Designing a nanobody against an ABM domain-containing protein

The target, an ABM domain-containing protein from Hyphomicrobiales: MQSKVIELVSFSLKPSADPGAFLSDNAAVEAFCRGQEGFVSRRLSRDDNGGWVDCVEWESMEAAQAAAKAIGKAEGVGPWLAAIDMDGLAMRHLTVQAAL

The starting nanobody, numbered sequentially along the chain: QVQLVESGGGLVQTGDSLRLSCAASGRTDDANGYGWFRQAPGKERELVAAIFWIDGITYYADFAKGRFTISRDNAKNMLYLRMSSLKPEDTAVYYCAASEHLFYVLQRRLVSYWGQGTQVTVSS

A model of the two together, with the target as the first chain:
Amino acid sequence: MQSKVIELVSFSLKPSADPGAFLSDNAAVEAFCRGQEGFVSRRLSRDDNGGWVDCVEWESMEAAQAAAKAIGKAEGVGPWLAAIDMDGLAMRHLTVQAAL
Amino acid sequence: QVQLVESGGGLVQTGDSLRLSCAASGRTDDANGYGWFRQAPGKERELVAAIFWIDGITYYADFAKGRFTISRDNAKNMLYLRMSSLKPEDTAVYYCAASEHLFYVLQRRLVSYWGQGTQVTVSS
């Protein structure tokens, strides 16, 4: 039995980026995720200090890894990615140990 | 497997320009992020610049902004780093790097493939 996986990415936006445009550009990432086998859910969140977290749940580590390779060629995601300040970006894959 | 081979390092003077090249071979269509790292004596390997498959989106470390340009030639599977206005503190071994996930190349511990390194020495 494969455990579900959380893909967790934390980042800030570039100082020049407009958060409203970033959220509008997010539609391409939503479309990408819906088309990926093993996608479960996604929450894109922000805090009061300009920090962002993209939290994606996958059915398995295999699904998460396949999506990681596929997003590099996904249509339309470029503007969303271009808004991200890559300095300080962190990415983790977490195996779910317990869920309700 | 992606194999990376750097070239173009050497001894130059303060203020000079130099272009590093990295030839990628093997399963290069599996790589979504490419980058250059450098390691000065006694220091950890640090990110210099990265370039992603998507629209050539780039990242530069603060010390590289305005002086270094990362680029790639997909037809030749080549990655380049043009370094201008070189300073003695740019002296280091420069490594080509690649990752399957586009974000992994930003973090040394997550890099999938490394080249052998090419020495750049900048004299006063």

All structures and binding effects here come from computation, not from measurement.

1. Problem: In the binder's CDR2, Ile54 rests against the target's helical Gly78. What does I54V do? Solution: Computed binding is about level, so the starting sequence remains the working design. Valine, one carbon shorter, meets the target's Gly72, Val77 and Leu81 instead, apparently trading one nonpolar fit for another.

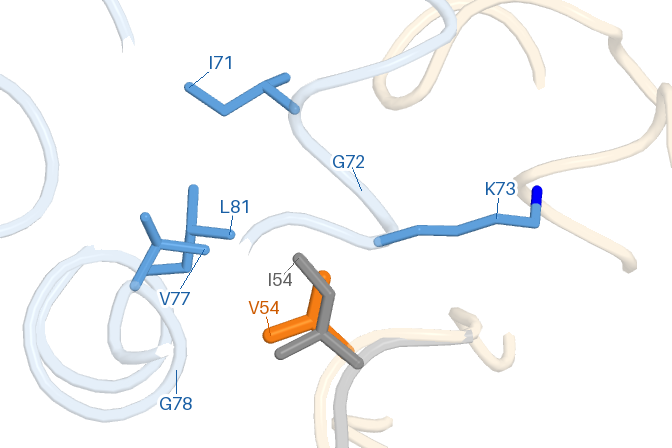
I54V near the target's Gly72, Val77, Gly78 and Leu81, with the old side chain gray, the new one orange and target residues blue. Dashes in these pictures mark polar contacts in a single prediction; only those that persist from model to model count as bonds in the text.

2. Problem: In CDR3, His101 touches the target's Ala68 and Met91, and Leu102 touches its Ile71 and Leu81. How do H101T and L102N fare together? Solution: Computed binding goes down sharply, and the nanobody has no reliable placement. A polar amide may suit leucine's greasy surroundings badly, though either swap could be responsible.

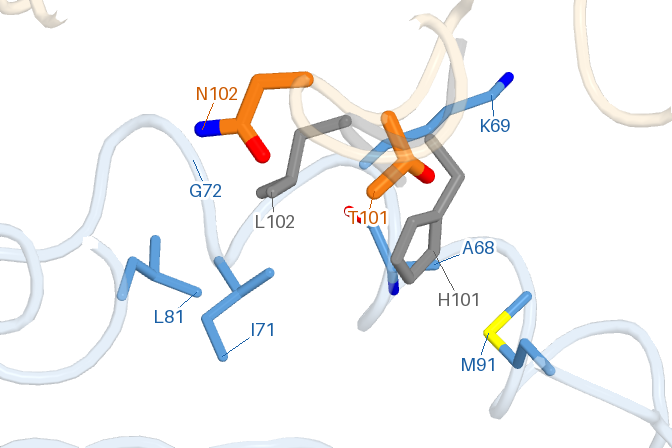
H101T and L102N with the target's Ala68, Ile71, Leu81 and Met91.

3. Problem: CDR2's Tyr59 lies against the target's Met86 and Asp87, while CDR3's Glu100 forms a salt bridge with its Lys69. What follows from Y59F plus E100M? Solution: Predicted binding hardly moves, and the working design stays. Phe59 keeps tyrosine's partners, Met100 shifts to the target's Gln65, and the binder's Gln107 reaches the target's Ala90. Neither the hydroxyl nor the salt bridge seems essential, although gains and losses could cancel.

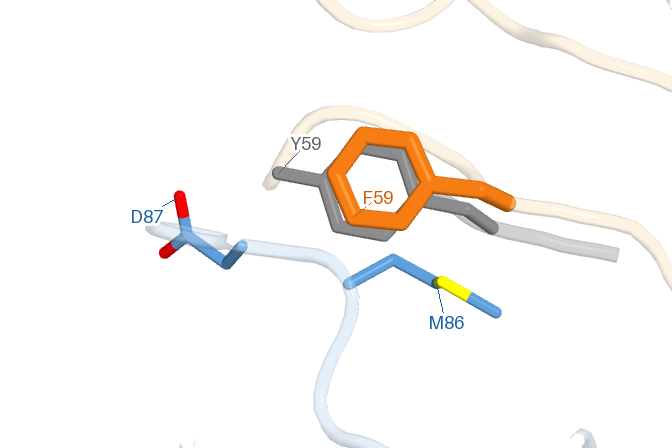
Y59F beside the target's Met86 and Asp87.

4. Problem: CDR2's Thr58 has no lasting target contact, and His101 sits against the target's Ala68 and Met91. What happens with T58L and H101R? Solution: The pair is predicted to strengthen binding and joins the working design. Leu58 grazes the target's Met86, and the long Arg101 lies along its helical Gln65 and Ala68. The binder's Lys65 gains a salt bridge to the target's Asp87, and its Leu102 gains a backbone hydrogen bond to the target's Ala68. These polar links may outweigh some packing lost by the binder's Ile57 and Phe103, but neither swap can be credited alone.

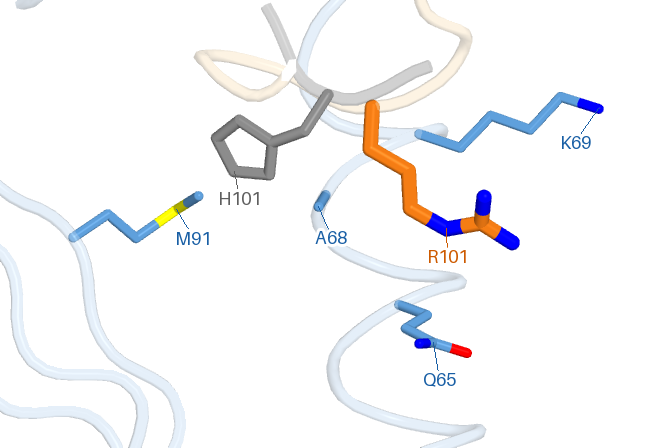
H101R with the target's Gln65, Ala68, Lys69 and Met91.

5. Problem: Besides its backbone bond to the target's Ala68, the binder's Leu102 nestles against the target's Ile71 and Leu81. What is the effect of L102W? Solution: This variant is a far poorer predicted binder, without a dependable pose. Tryptophan is hydrophobic too, so the likely trouble is shape: its broad, rigid ring may not fit where leucine does.

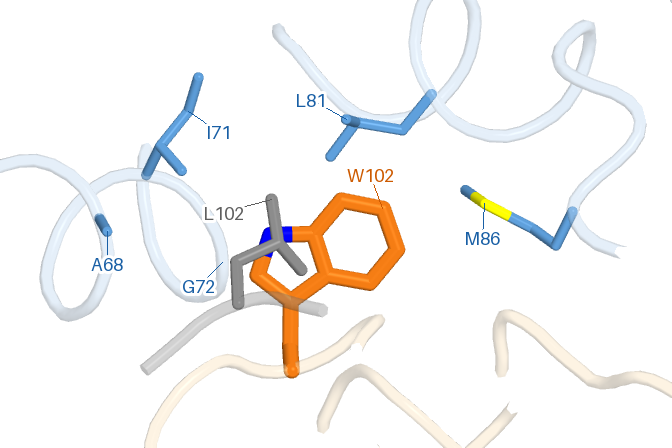
L102W among the target's Ala68, Ile71, Gly72, Leu81 and Met86.

6. Problem: The binder's Tyr59 meets the target's loop at Met86 and Asp87, and CDR3's Leu106 brushes that loop's Leu89. How does Y59W with L106R compare? Solution: It is greatly inferior by the score, and its docking is uncertain. A larger ring could crowd the loop, or a new charge could sit poorly beside nonpolar side chains.

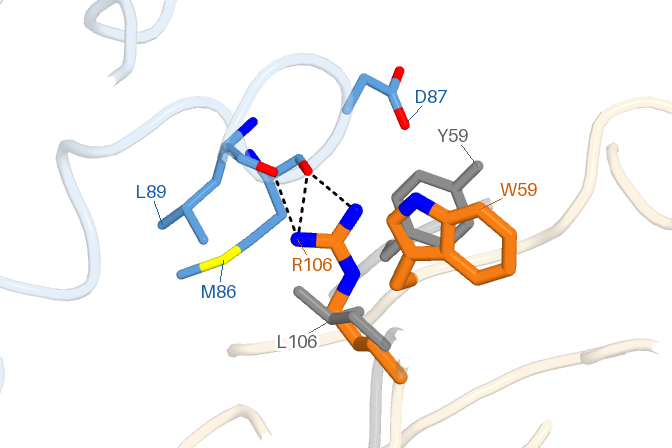
Y59W and L106R with the target's Met86, Asp87 and Leu89.

7. Problem: CDR1's Asn32 hydrogen-bonds to the backbone of the target's Lys69, and CDR3's Phe103 presses against the target's Met86, Leu89 and Met91. What comes of N32L and F103M? Solution: Computed binding goes down steeply, with no convincing complex. Leucine cannot make that hydrogen bond and flexible methionine lacks a flat ring to fill the hydrophobic patch, so either swap might contribute.

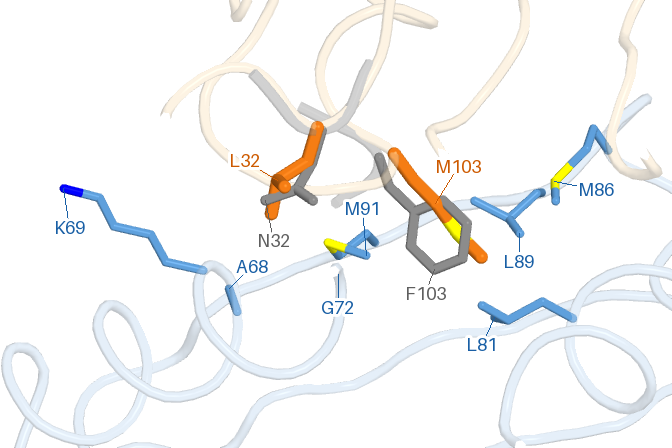
F103M and N32L with the target's Ala68, Lys69, Gly72, Met86, Leu89 and Met91.

8. Problem: The binder's Asn32 bonds to the backbone of the target's Lys69, while its Ile54 now only skims the target's Gly78 and Leu81. What about N32T with I54V? Solution: This is a far better predicted binder, and it becomes the working design. Thr32 lightly touches the target's Ala68, Lys69 and Gly72, and Val54 settles against its Gly78. The side-chain hydrogen bond disappears, as does a salt bridge from the binder's Asp30 to the target's Lys69, so the contacts explain little. I54V alone was neutral, which points toward threonine, but that was in a different background.

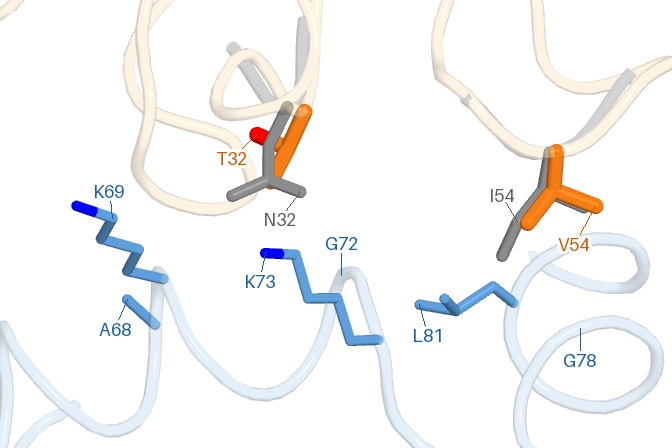
N32T and I54V near the target's Ala68, Lys69, Gly72 and Gly78.

9. Problem: The binder's Thr32 makes light contact with the target's Ala68, Lys69 and Gly72. Where does T32S lead? Solution: The swap is predicted to weaken binding greatly. Serine still grazes the target's Ala68 and Lys69 but misses Gly72, and the binder's Asp30 regains its salt bridge. Serine keeps the hydroxyl and lacks only a methyl group, suggesting that threonine's branched shape fills a small space or steadies CDR1.

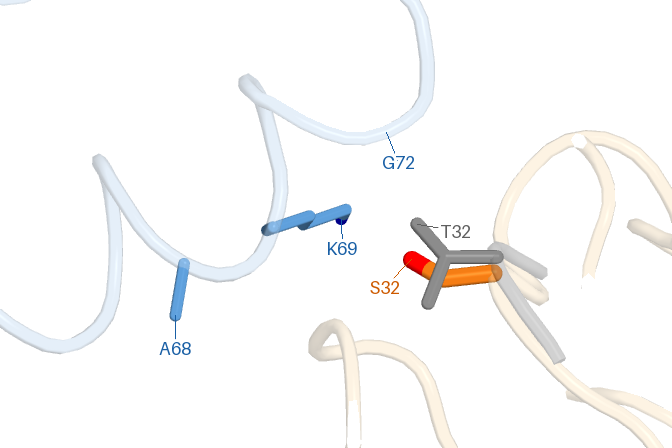
T32S beside the target's Ala68, Lys69 and Gly72.

10. Problem: CDR1's Ala31 makes no regular contact with the target. Does A31I change anything? Solution: Computed binding goes up, and the working design takes the swap. Ile31 also stays clear of the target, so the effect is presumably indirect, perhaps through loop shape. The binder's Asp30 replaces its Glu100 as the salt-bridge partner of the target's Lys69, and its Tyr104 regains a hydrogen bond to the target's His93.

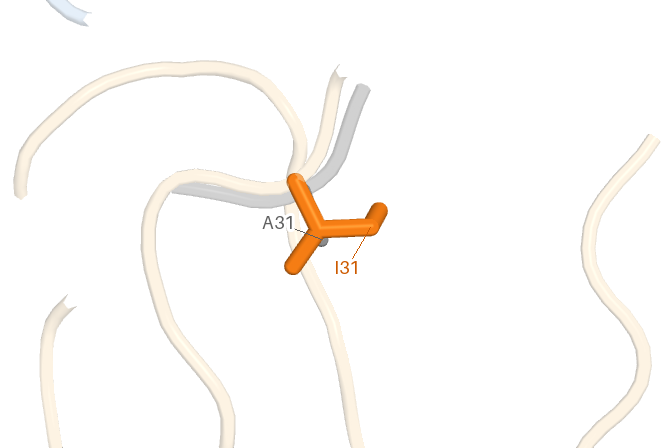
A31I, with no target residue close enough to draw.

11. Problem: CDR2's Phe52 leans on the target's Met86. What is the result of F52A? Solution: The variant is far inferior by the score and cannot be placed with confidence. Aromatic rings pair well with methionine, and removing this one probably leaves a gap that alanine's methyl cannot fill.

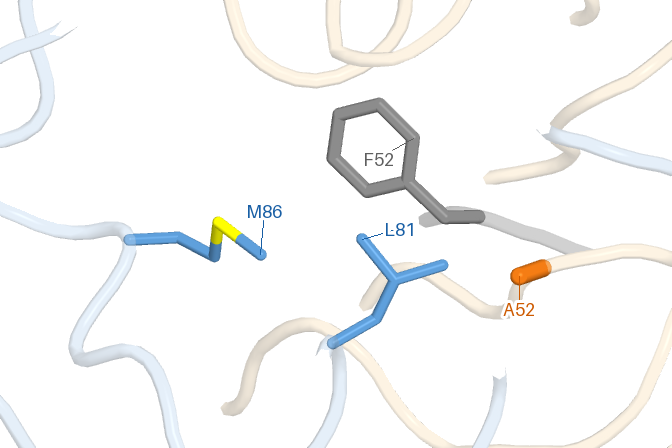
F52A with the target's Leu81 and Met86.

12. Problem: The binder's Leu58 only just reaches the target's Met86. How does L58Q perform? Solution: It is a poorer predicted binder. Gln58 holds no steady contact, and the binder's Trp53 shifts toward the target's Lys73, losing its packing with Ile71 and Gly72 and its hydrogen bond to Gly72. New contacts from the binder's Thr32 do not make up for this. Leucine may help mainly by keeping CDR2 in position.

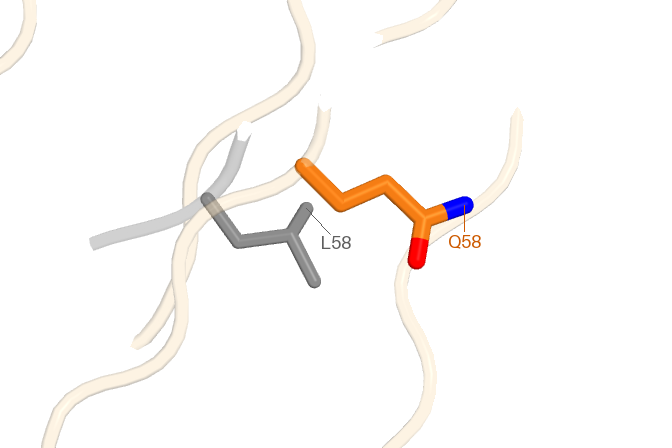
L58Q, with no target residue within drawing range.

13. Problem: CDR2's Ile57 contacts the target's Leu81, Ala82 and Met86, while the binder's Phe103 covers the target's Val9, Met86, Leu89 and Met91. What do I57M and F103N produce? Solution: Together they are predicted to weaken binding severely, leaving the pose unresolved. A small polar amide is a plausible misfit among those hydrocarbon and sulfur groups, though the swap at 57 may share the blame.

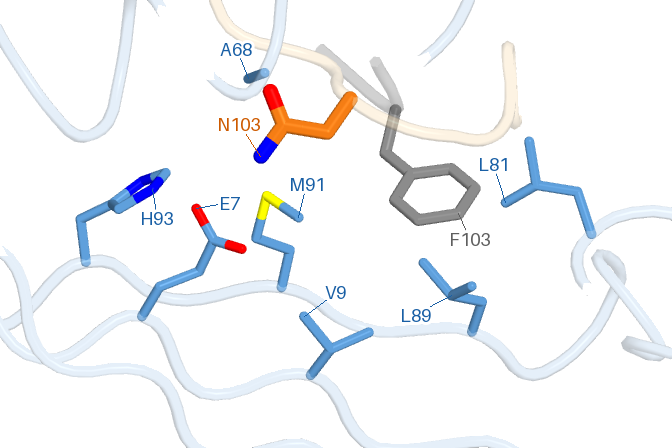
F103N with nearby target residues including Val9, Leu81, Leu89 and Met91.

14. Problem: CDR3's Leu110 makes glancing contact with Met91 on a target strand. What does L110Y bring? Solution: Computed binding goes down a long way. Yet tyrosine sits more fully against the target's Met91, and the binder's Glu100 recovers its salt bridge to the target's Lys69. The contacts do not account for the drop, a reminder that more contact need not mean a better design.

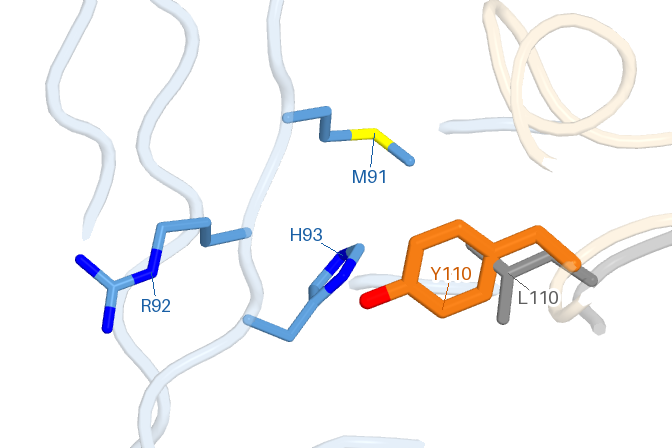
L110Y beside the target's Met91, Arg92 and His93.

15. Problem: CDR2's Trp53 spans the target's Ile71, Gly72 and Leu81 and hydrogen-bonds to the Gly72 backbone, while the binder's Asp55 skims the target's Ala82. How do W53T and D55V turn out? Solution: The variant is a much poorer predicted binder. Thr53 merely brushes the target's Gly72, and Val55 has no stable partner. Despite some new packing elsewhere, the binder's Phe52 leaves the target's Met86, and its Gly56 loses a backbone hydrogen bond to the target's Lys14. Threonine probably cannot replace tryptophan's broad face, although neither swap is tested alone.

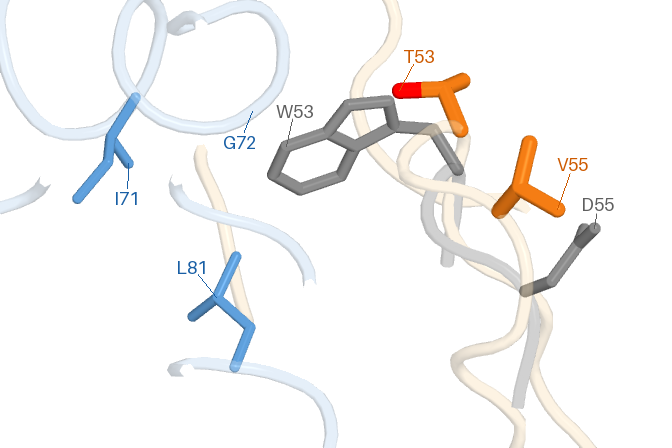
W53T and D55V with the target's Ile71, Gly72 and Leu81.

16. Problem: The binder's Tyr59 rests on the target's Met86 and Asp87, and its Leu106 just touches the target's Leu89. What happens under Y59F and L106W? Solution: By the score the variant is far inferior, and no trustworthy pose emerges. Y59F was tolerated in variant 3, so suspicion falls on the bulk of Trp106, though the background has since changed.

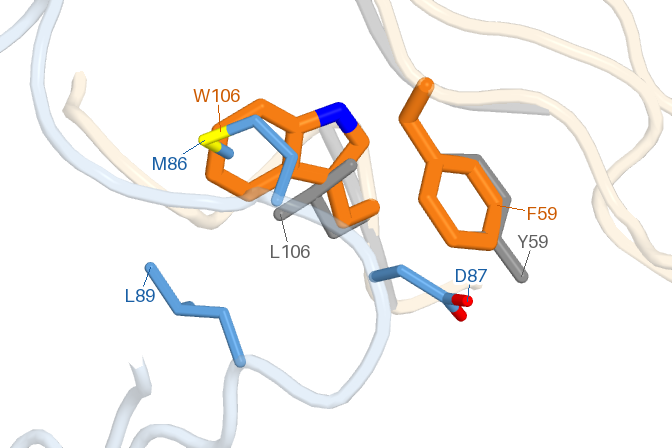
Y59F and L106W laid onto the earlier design's pose, with the target's Met86, Asp87 and Leu89.

The best design overall is variant 10, which carries A31I, N32T, I54V, T58L and H101R. It is a far better predicted binder than the start, with a confidently modelled interface.

Its sequence: QVQLVESGGGLVQTGDSLRLSCAASGRTDDITGYGWFRQAPGKERELVAAIFWVDGILYYADFAKGRFTISRDNAKNMLYLRMSSLKPEDTAVYYCAASERLFYVLQRRLVSYWGQGTQVTVSS

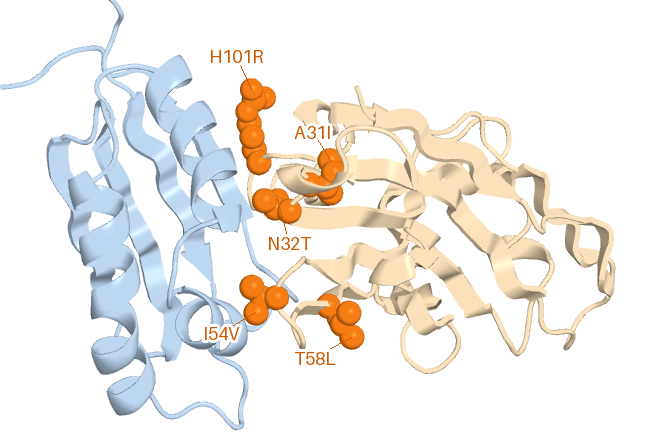
The final complex, with the target pale blue, the binder pale orange and the side chains that differ from the start as orange spheres.

For this target, the predictions favor closely fitted hydrophobic side chains. The binder's Phe52, Ile57 and Tyr59 gather around the target's Met86, and its Phe103 covers the target's Val9, Met86, Leu89 and Met91. Along the target's Ile71 and Gly72, the favored binder residues are a broad tryptophan at 53, a medium-sized leucine at 102 and a small, branched threonine at 32. Support is most direct for Phe52, Leu102 and Thr32, each tested by a single swap.

Polar links complete the modelled interface: the binder's Asp30, Lys65 and Tyr104 pair with the target's Lys69, Asp87 and His93, respectively, while its Arg101 lies along the target's helix. The predictions also favor binder residues Ile31 and Leu58, which touch little or nothing. They argue against shrinking the binder's aromatic rings at 52, 53 and 103, putting polar groups into the hydrophobic patch, or adding bulk at 102, 106 and 110, though the evidence at 53, 103 and 106, and against polar groups, comes from paired swaps.